Scientist: The target is L-rhamnose mutarotase from Pseudomonadota: MTRRFCFALDLHDDADLIARYKAWHAPGQVPGPIIRSIREADIQSMEIWQAHDRMFMIMEVGDAFAPDAKAAADAASEDVQAWERLMWEFQKPLPKARPGEKWVAMTRIFTLEEQP

The starting nanobody is: EVQLVESGGGVVQPGGSLRLSCAASGFTFKDDVMYWYRQAAGIERELIASIDLGGYTSYVDSVKGRFTISRDNSENTMYLQMNSLRAEDTGLYYCAKAEGPSAFNKNINKLMKYWGQGTLVTVSS

The predicted pose of the binder on its target:
């Protein structure tokens, strides 16, 4: 059984920065340690979608996924920290993000399966 | 060695203002997210404000509109301007940082690693 998580985050509204952000996420451009960290956390799929300066991330995770453990492992990894510092050059927090919040978790408000 | 040193605390009357400073060393200050916490007697430390690498700020509701966090990367210093102070703002104020920036975090408090020793703010008549 997989679990789904959805997140929102913005980008600086600058065409060159957006283009460079997308280039960093092209196939083969994300550093190997970042990809391994994601897979080792039992994240089974991850996509980032973009419209203008707005992003949406969707993840499907397995039963072993533990958000607190992933956060702790990332904090202890120099490779992940270097990647996150690079990402902050492009990313813009949502206006209502809480202190320490970057990717803001979203709440599902509609699902067709629950409709008559 | 990461060091965070708070200053600027003191005694002030309700409605008054105070400016706290956090001098930082031992890491690349401009590359990190910085946080202010406060602790009243007998209570756990409370995260109240953050400022990120790009200067974007966030606040908890209880201080929003009254407190302003800022940073001066050339001086490796973070500030907290506290206006319209109330008795419930009394406490020990800490600056803090995690190991480094985090993309996903349900509870950033669990990731805090470095703390200053705190500066006391007393709001009383």
């Amino acid at each position: 059984m997989t679990r789904r998580f959805c997140f929102a985050l913005d980008l600086h509204d600058d065409a060159d920065l957006i283009a460079r952000y997308k280039a960093w996420h092209a196939p083969g451009q994300v550093p190997g340690p970042i990809i391994r960290s994601i897979r080792e956390a039992d994240i089974q799929s991850m996509e980032i979608w973009q419209a203008h300066d707005r992003m949406f991330m969707i993840m499907e995770v397995g039963d072993a996924f533990a958000p607190d453990a992933k956060a702790a492992a990332d904090a202890a990894s120099e490779d992940v920290q270097a990647w996150e510092r690079l990402m902050w050059e492009f990313q813009k927090p949502l206006p209502k993000a809480r202190p320490g919040e970057k990717w803001v978790a979203m709440t599902r408000i509609f699902t067709l399966e629950e409709q008559p | 060695e990461v060091q965070l040193v708070e200053s600027g605390g003191g005694v002030v009357q309700p409605g008054g203002s105070l400016r706290l400073s956090c001098a930082a060393s031992g890491f690349t200050f401009k590359d990190d997210v910085m946080y202010w916490y406060r602790q009243a007697a007998g209570i756990e430390r409370e995260l109240i404000a953050s400022i990120d690498l790009g200067g974007y700020t966030s606040y908890v509701d209880s201080v929003k509109g009254r407190f302003t966090i800022s940073r001066d990367n050339s001086e490796n210093t973070m500030y907290l301007q506290m206006n319209s102070l109330r008795a419930e703002d009394t406490g020990l104020y800490y600056c803090a940082k995690a190991e480094g920036p985090s993309a996903f975090n349900k509870n950033i408090n669990k990731l805090m690693k470095y703390w200053g020793q705190g500066t006391l703010v007393t709001v009383s008549s």

All structures and binding changes here are computed predictions, not laboratory measurements.

What is the verdict on the first step, Y56→N in the binder's CDR2?

Colleague: Very unfavourable; predicted binding falls sharply. Y56 hydrogen-bonds to target H12 and lies against H12, K92 and P93. With asparagine, the binder cannot be placed reliably, which suggests that this loop surface needs the broad ring. The starting design remains our reference, the best so far.

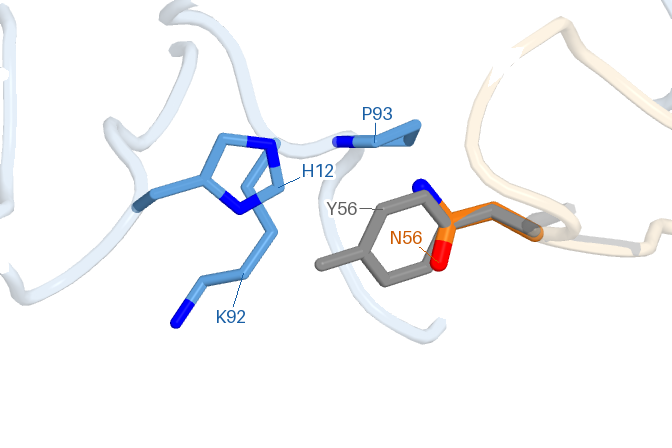
Y56→N overlaid on the earlier pose, with the old side chain gray, the new one orange and target H12, K92 and P93 blue. Each close-up shows one of several predicted models, with close polar atoms joined by dashes; the text follows the consensus of the predictions, so the two can differ.

Scientist: Is D52→T, also in CDR2, predicted to bind more strongly?

Colleague: Yes, it appears to, and it becomes the reference. Aspartate touches only target W88, while threonine also reaches P93. A small, uncharged side chain probably suits those rings better. Elsewhere, binder P101 gains contact with target E84, while binder S58 loses a hydrogen bond to the target's A97 backbone.

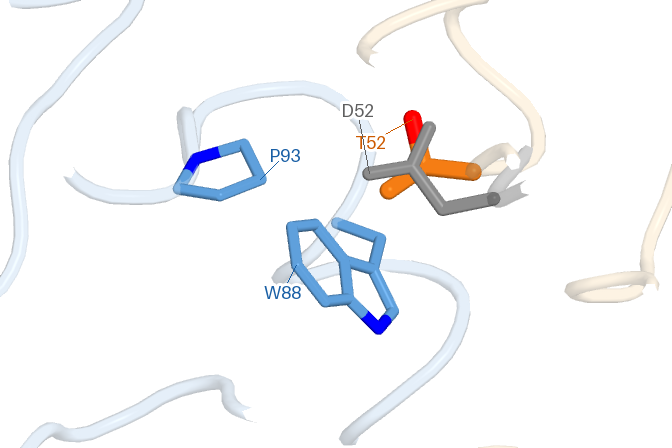
D52→T beside target W88 and P93.

Scientist: Which direction does binding move with T52→I?

Colleague: Steeply downward, in the prediction. Threonine's fit against target W88 and P93 gives way to a complex with no dependable arrangement. Isoleucine may be too bulky here, or the hydroxyl may matter. T52 stays.

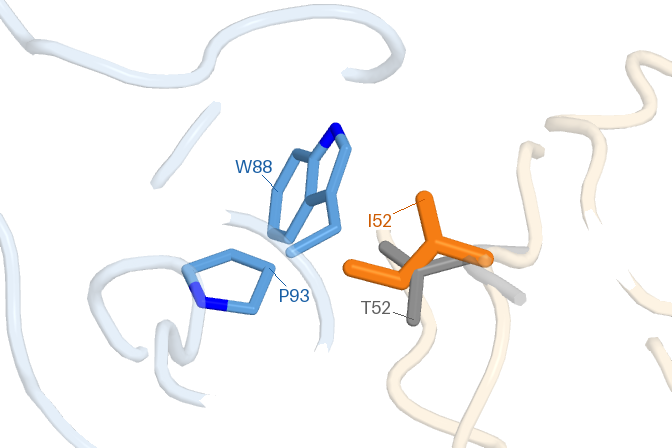
T52→I overlaid on the earlier pose, with target W88 and P93.

Scientist: Does binding get worse or better with K106→F in CDR3?

Colleague: Better, by the prediction, so F106 joins the reference. The lysine has no lasting contact, whereas phenylalanine meets target F5, F7 and P67. Covering this hydrophobic patch plausibly explains the gain, even though binder V33 loses touch with target W88.

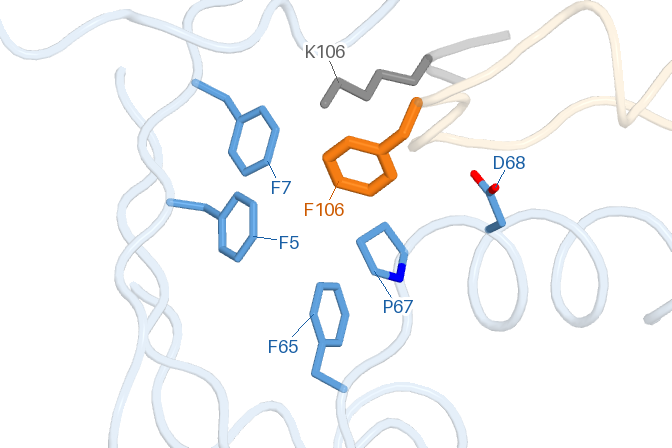
K106→F among target F5, F7, F65, P67 and D68.

Scientist: Does K30→S in CDR1 tighten or loosen the modelled complex?

Colleague: Neither; predicted binding is about the same. Neither residue makes a consistent contact with the target, so removing the long, charged side chain probably costs little. The reference keeps K30.

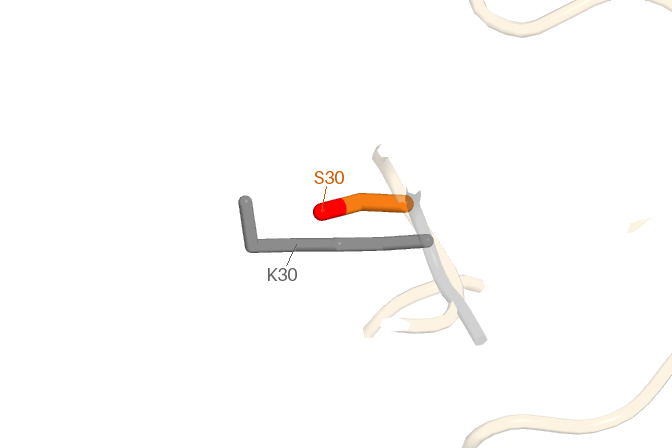
K30→S, with no target residue near enough to draw.

Scientist: What verdict would you give F104→N in CDR3?

Colleague: Neutral; computed binding is flat. Phenylalanine rests against target F7, M57 and W103, while asparagine only grazes target G100. The contacts don't explain why losing so much hydrophobic packing is tolerated. F104 is retained.

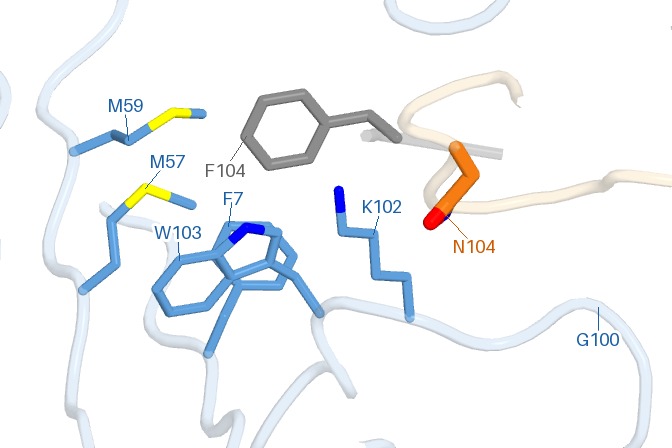
F104→N with target F7, M57, M59, G100, K102 and W103.

Scientist: Is the CDR1 variant D31→E expected to bind more strongly?

Colleague: No, it appears comparable. Both residues touch target R85 and hydrogen-bond to it through their backbone. The longer glutamate adds a salt bridge to R85, but the cost of drawing the charges out of water may cancel the benefit. D31 stays.

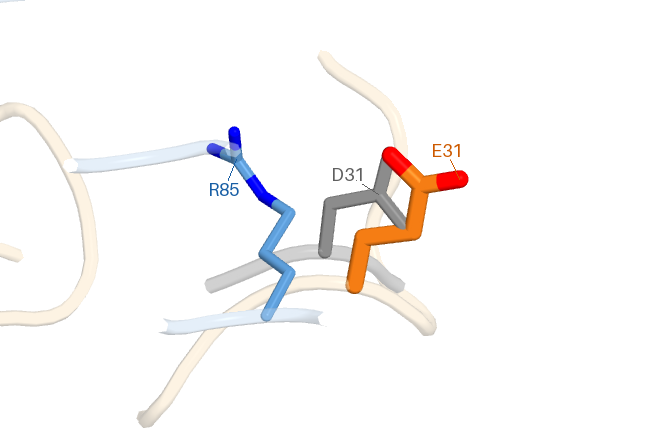
D31→E next to target R85.

Scientist: Which way does binding move with S50→K in CDR2?

Colleague: Far downward, as modelled. Serine sits against target P99 and hydrogen-bonds to the backbone of target G100. Lysine keeps the P99 contact but bonds to the backbone of target P99 and E101 instead. A long, charged side chain may be hard to accommodate so close to this loop. The reference keeps S50.

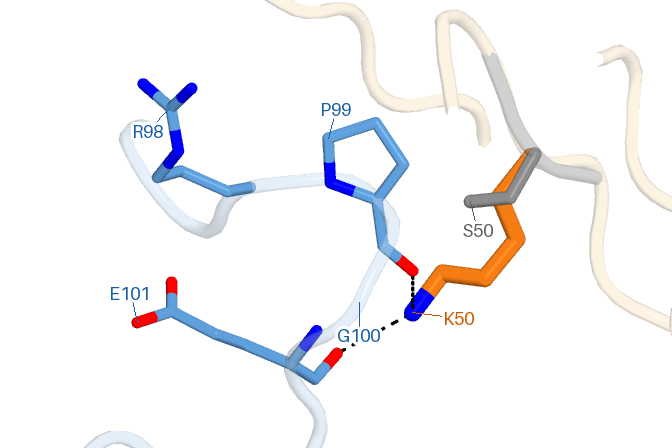
S50→K beside target R98, P99, G100 and E101.

Scientist: Is binding worse or better with G100→V in the binder's own CDR3?

Colleague: Worse, the prediction says. Glycine only brushes target A75 and Q81. Valine presses against target E84 and R85, while its binder neighbour P101 loses contact with target Q81, E84 and R85. It seems to displace that neighbour from the helix, and it is not carried forward.

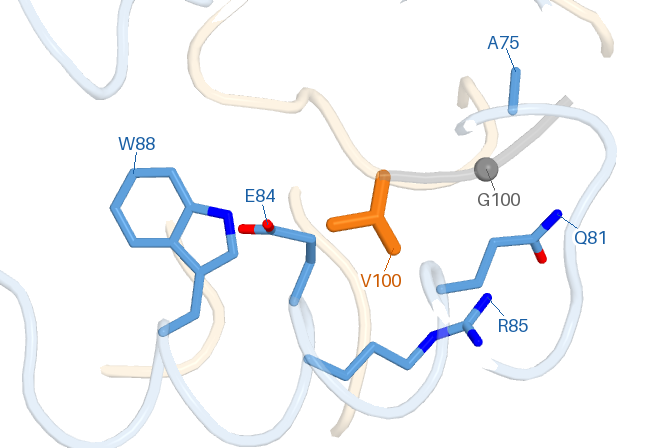
Binder G100→V with target A75, Q81, E84, R85 and W88.

Scientist: At the same position, does G100→Y tighten or loosen the complex?

Colleague: It loosens the modelled complex. Tyrosine makes fuller contact with target A75 and Q81 and hydrogen-bonds to the backbone of target A71. However, binder E99 loses target A75, and binder L111 loses target A71 and A72. Both replacements gain contacts at other residues' expense, so glycine's small size or flexibility may let CDR3 settle. It stays.

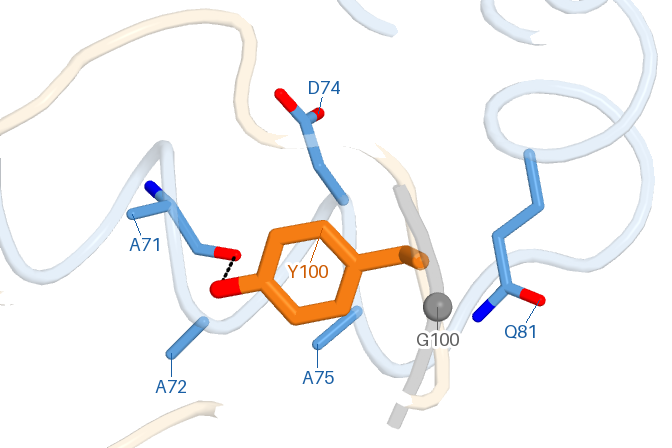
Binder G100→Y with target A71, A72, D74, A75 and Q81.

Scientist: What is the verdict on N107→Y in CDR3?

Colleague: Neutral; predicted binding holds level. Asparagine skims target D68, and tyrosine lies more fully against it, but binder K110 loses its salt bridge to that aspartate. The two effects may offset each other. The reference keeps N107.

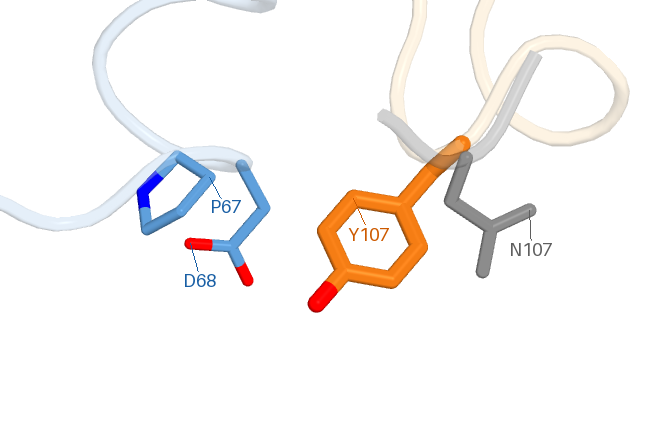
N107→Y near target P67 and D68.

Scientist: Is L53→V in CDR2 predicted to bind more strongly?

Colleague: No, it appears to bind more weakly. Leucine spans R85 and W88 on a target helix, while valine touches only W88. The shorter side chain probably lacks the reach to cover this surface, so L53 stays.

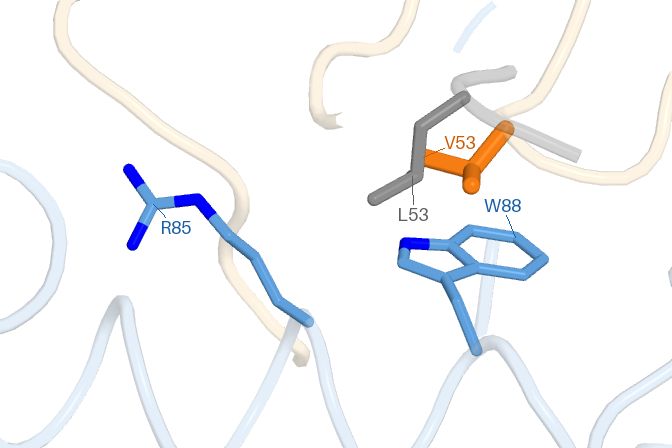
L53→V beside target R85 and W88.

Scientist: Which direction does binding take with P101→L in CDR3?

Colleague: Strongly upward in the prediction, and this variant becomes the reference. Proline rests on target Q81, E84 and R85. Leucine keeps the packing against E84 and R85 and makes a backbone hydrogen bond to Q81. Next door, binder S102 now touches target A71 and hydrogen-bonds to target D74. Replacing proline frees a backbone NH and relaxes the loop, which may seat it better against the helices. Some contacts go, including binder D31's hydrogen bond to target R85 and binder F104's contact with target F7.

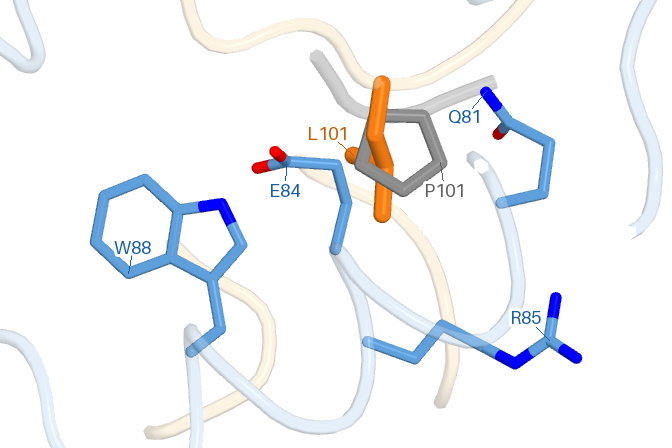
P101→L with target Q81, E84, R85 and W88.

Scientist: Does binding get worse or better with D31→W in CDR1?

Colleague: Most likely neither, going by the prediction. Aspartate and tryptophan both lean on target R85, and the large ring finds no further partner. Together with the glutamate result, that suggests a tolerant position. D31 remains.

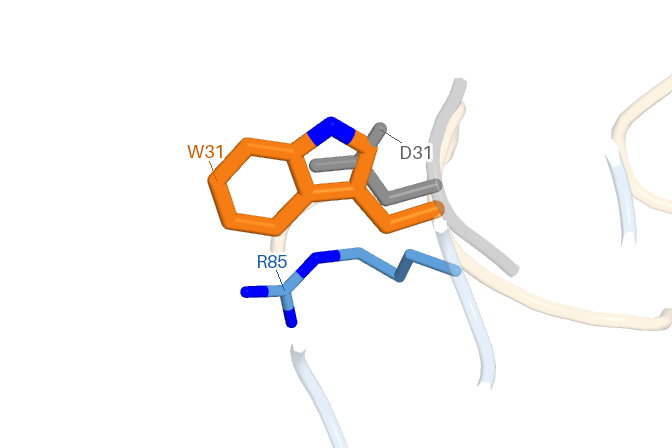
D31→W next to target R85.

Scientist: Does Y56→F in CDR2 tighten or loosen the modelled complex?

Colleague: Neither; expected binding is about unchanged. Phenylalanine gives up the hydrogen bond to target H12 but still covers H12, K92 and P93. Set beside the asparagine result, this implies that the ring matters more than the hydroxyl. The reference keeps Y56.

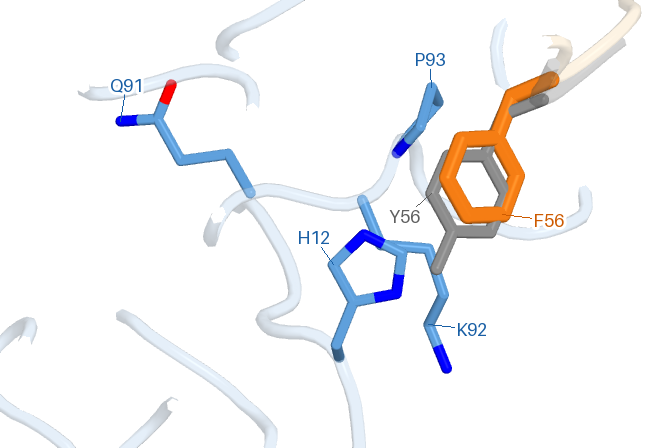
Y56→F with target H12, Q91, K92 and P93.

Scientist: Which design ranks highest across these steps?

Colleague: The one with the mutations D52→T, K106→F and P101→L. It is predicted to bind far better than the start, and its interface is modelled with confidence. Its sequence is: EVQLVESGGGVVQPGGSLRLSCAASGFTFKDDVMYWYRQAAGIERELIASITLGGYTSYVDSVKGRFTISRDNSENTMYLQMNSLRAEDTGLYYCAKAEGLSAFNFNINKLMKYWGQGTLVTVSS

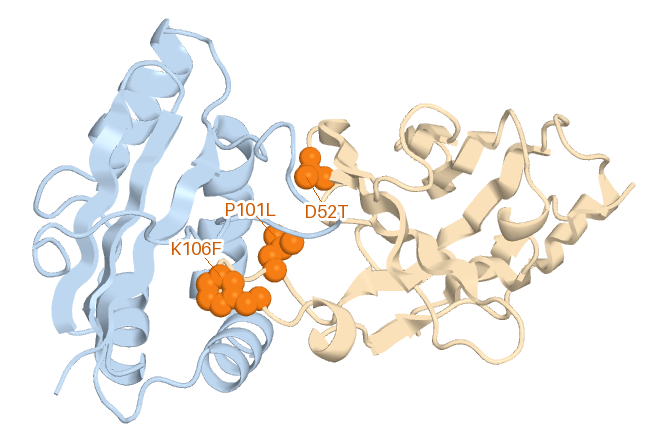
The whole final complex, with the target pale blue, the binder pale orange and the side chains that differ from the start as orange spheres.

Scientist: What does this target want from a binder?

Colleague: In CDR2, the predictions favour an aromatic ring at 56 against target H12, K92 and P93, threonine at 52 and leucine at 53 against target W88, and a small serine at 50 beside target P99 and G100. In CDR3, they favour phenylalanine at 106 on target F7 and P67, and glycine at 100 followed by leucine at 101, whose backbone bonds to target Q81 while it nestles against E84 and R85.

Binder positions 30, 31, 104 and 107 tolerate the mutations tried without a predicted gain, so an extra salt bridge or a larger ring is not enough by itself. The predictions argue against lysine at 50, isoleucine at 52, bulk at 100, a shorter side chain at 53 and losing the ring at 56.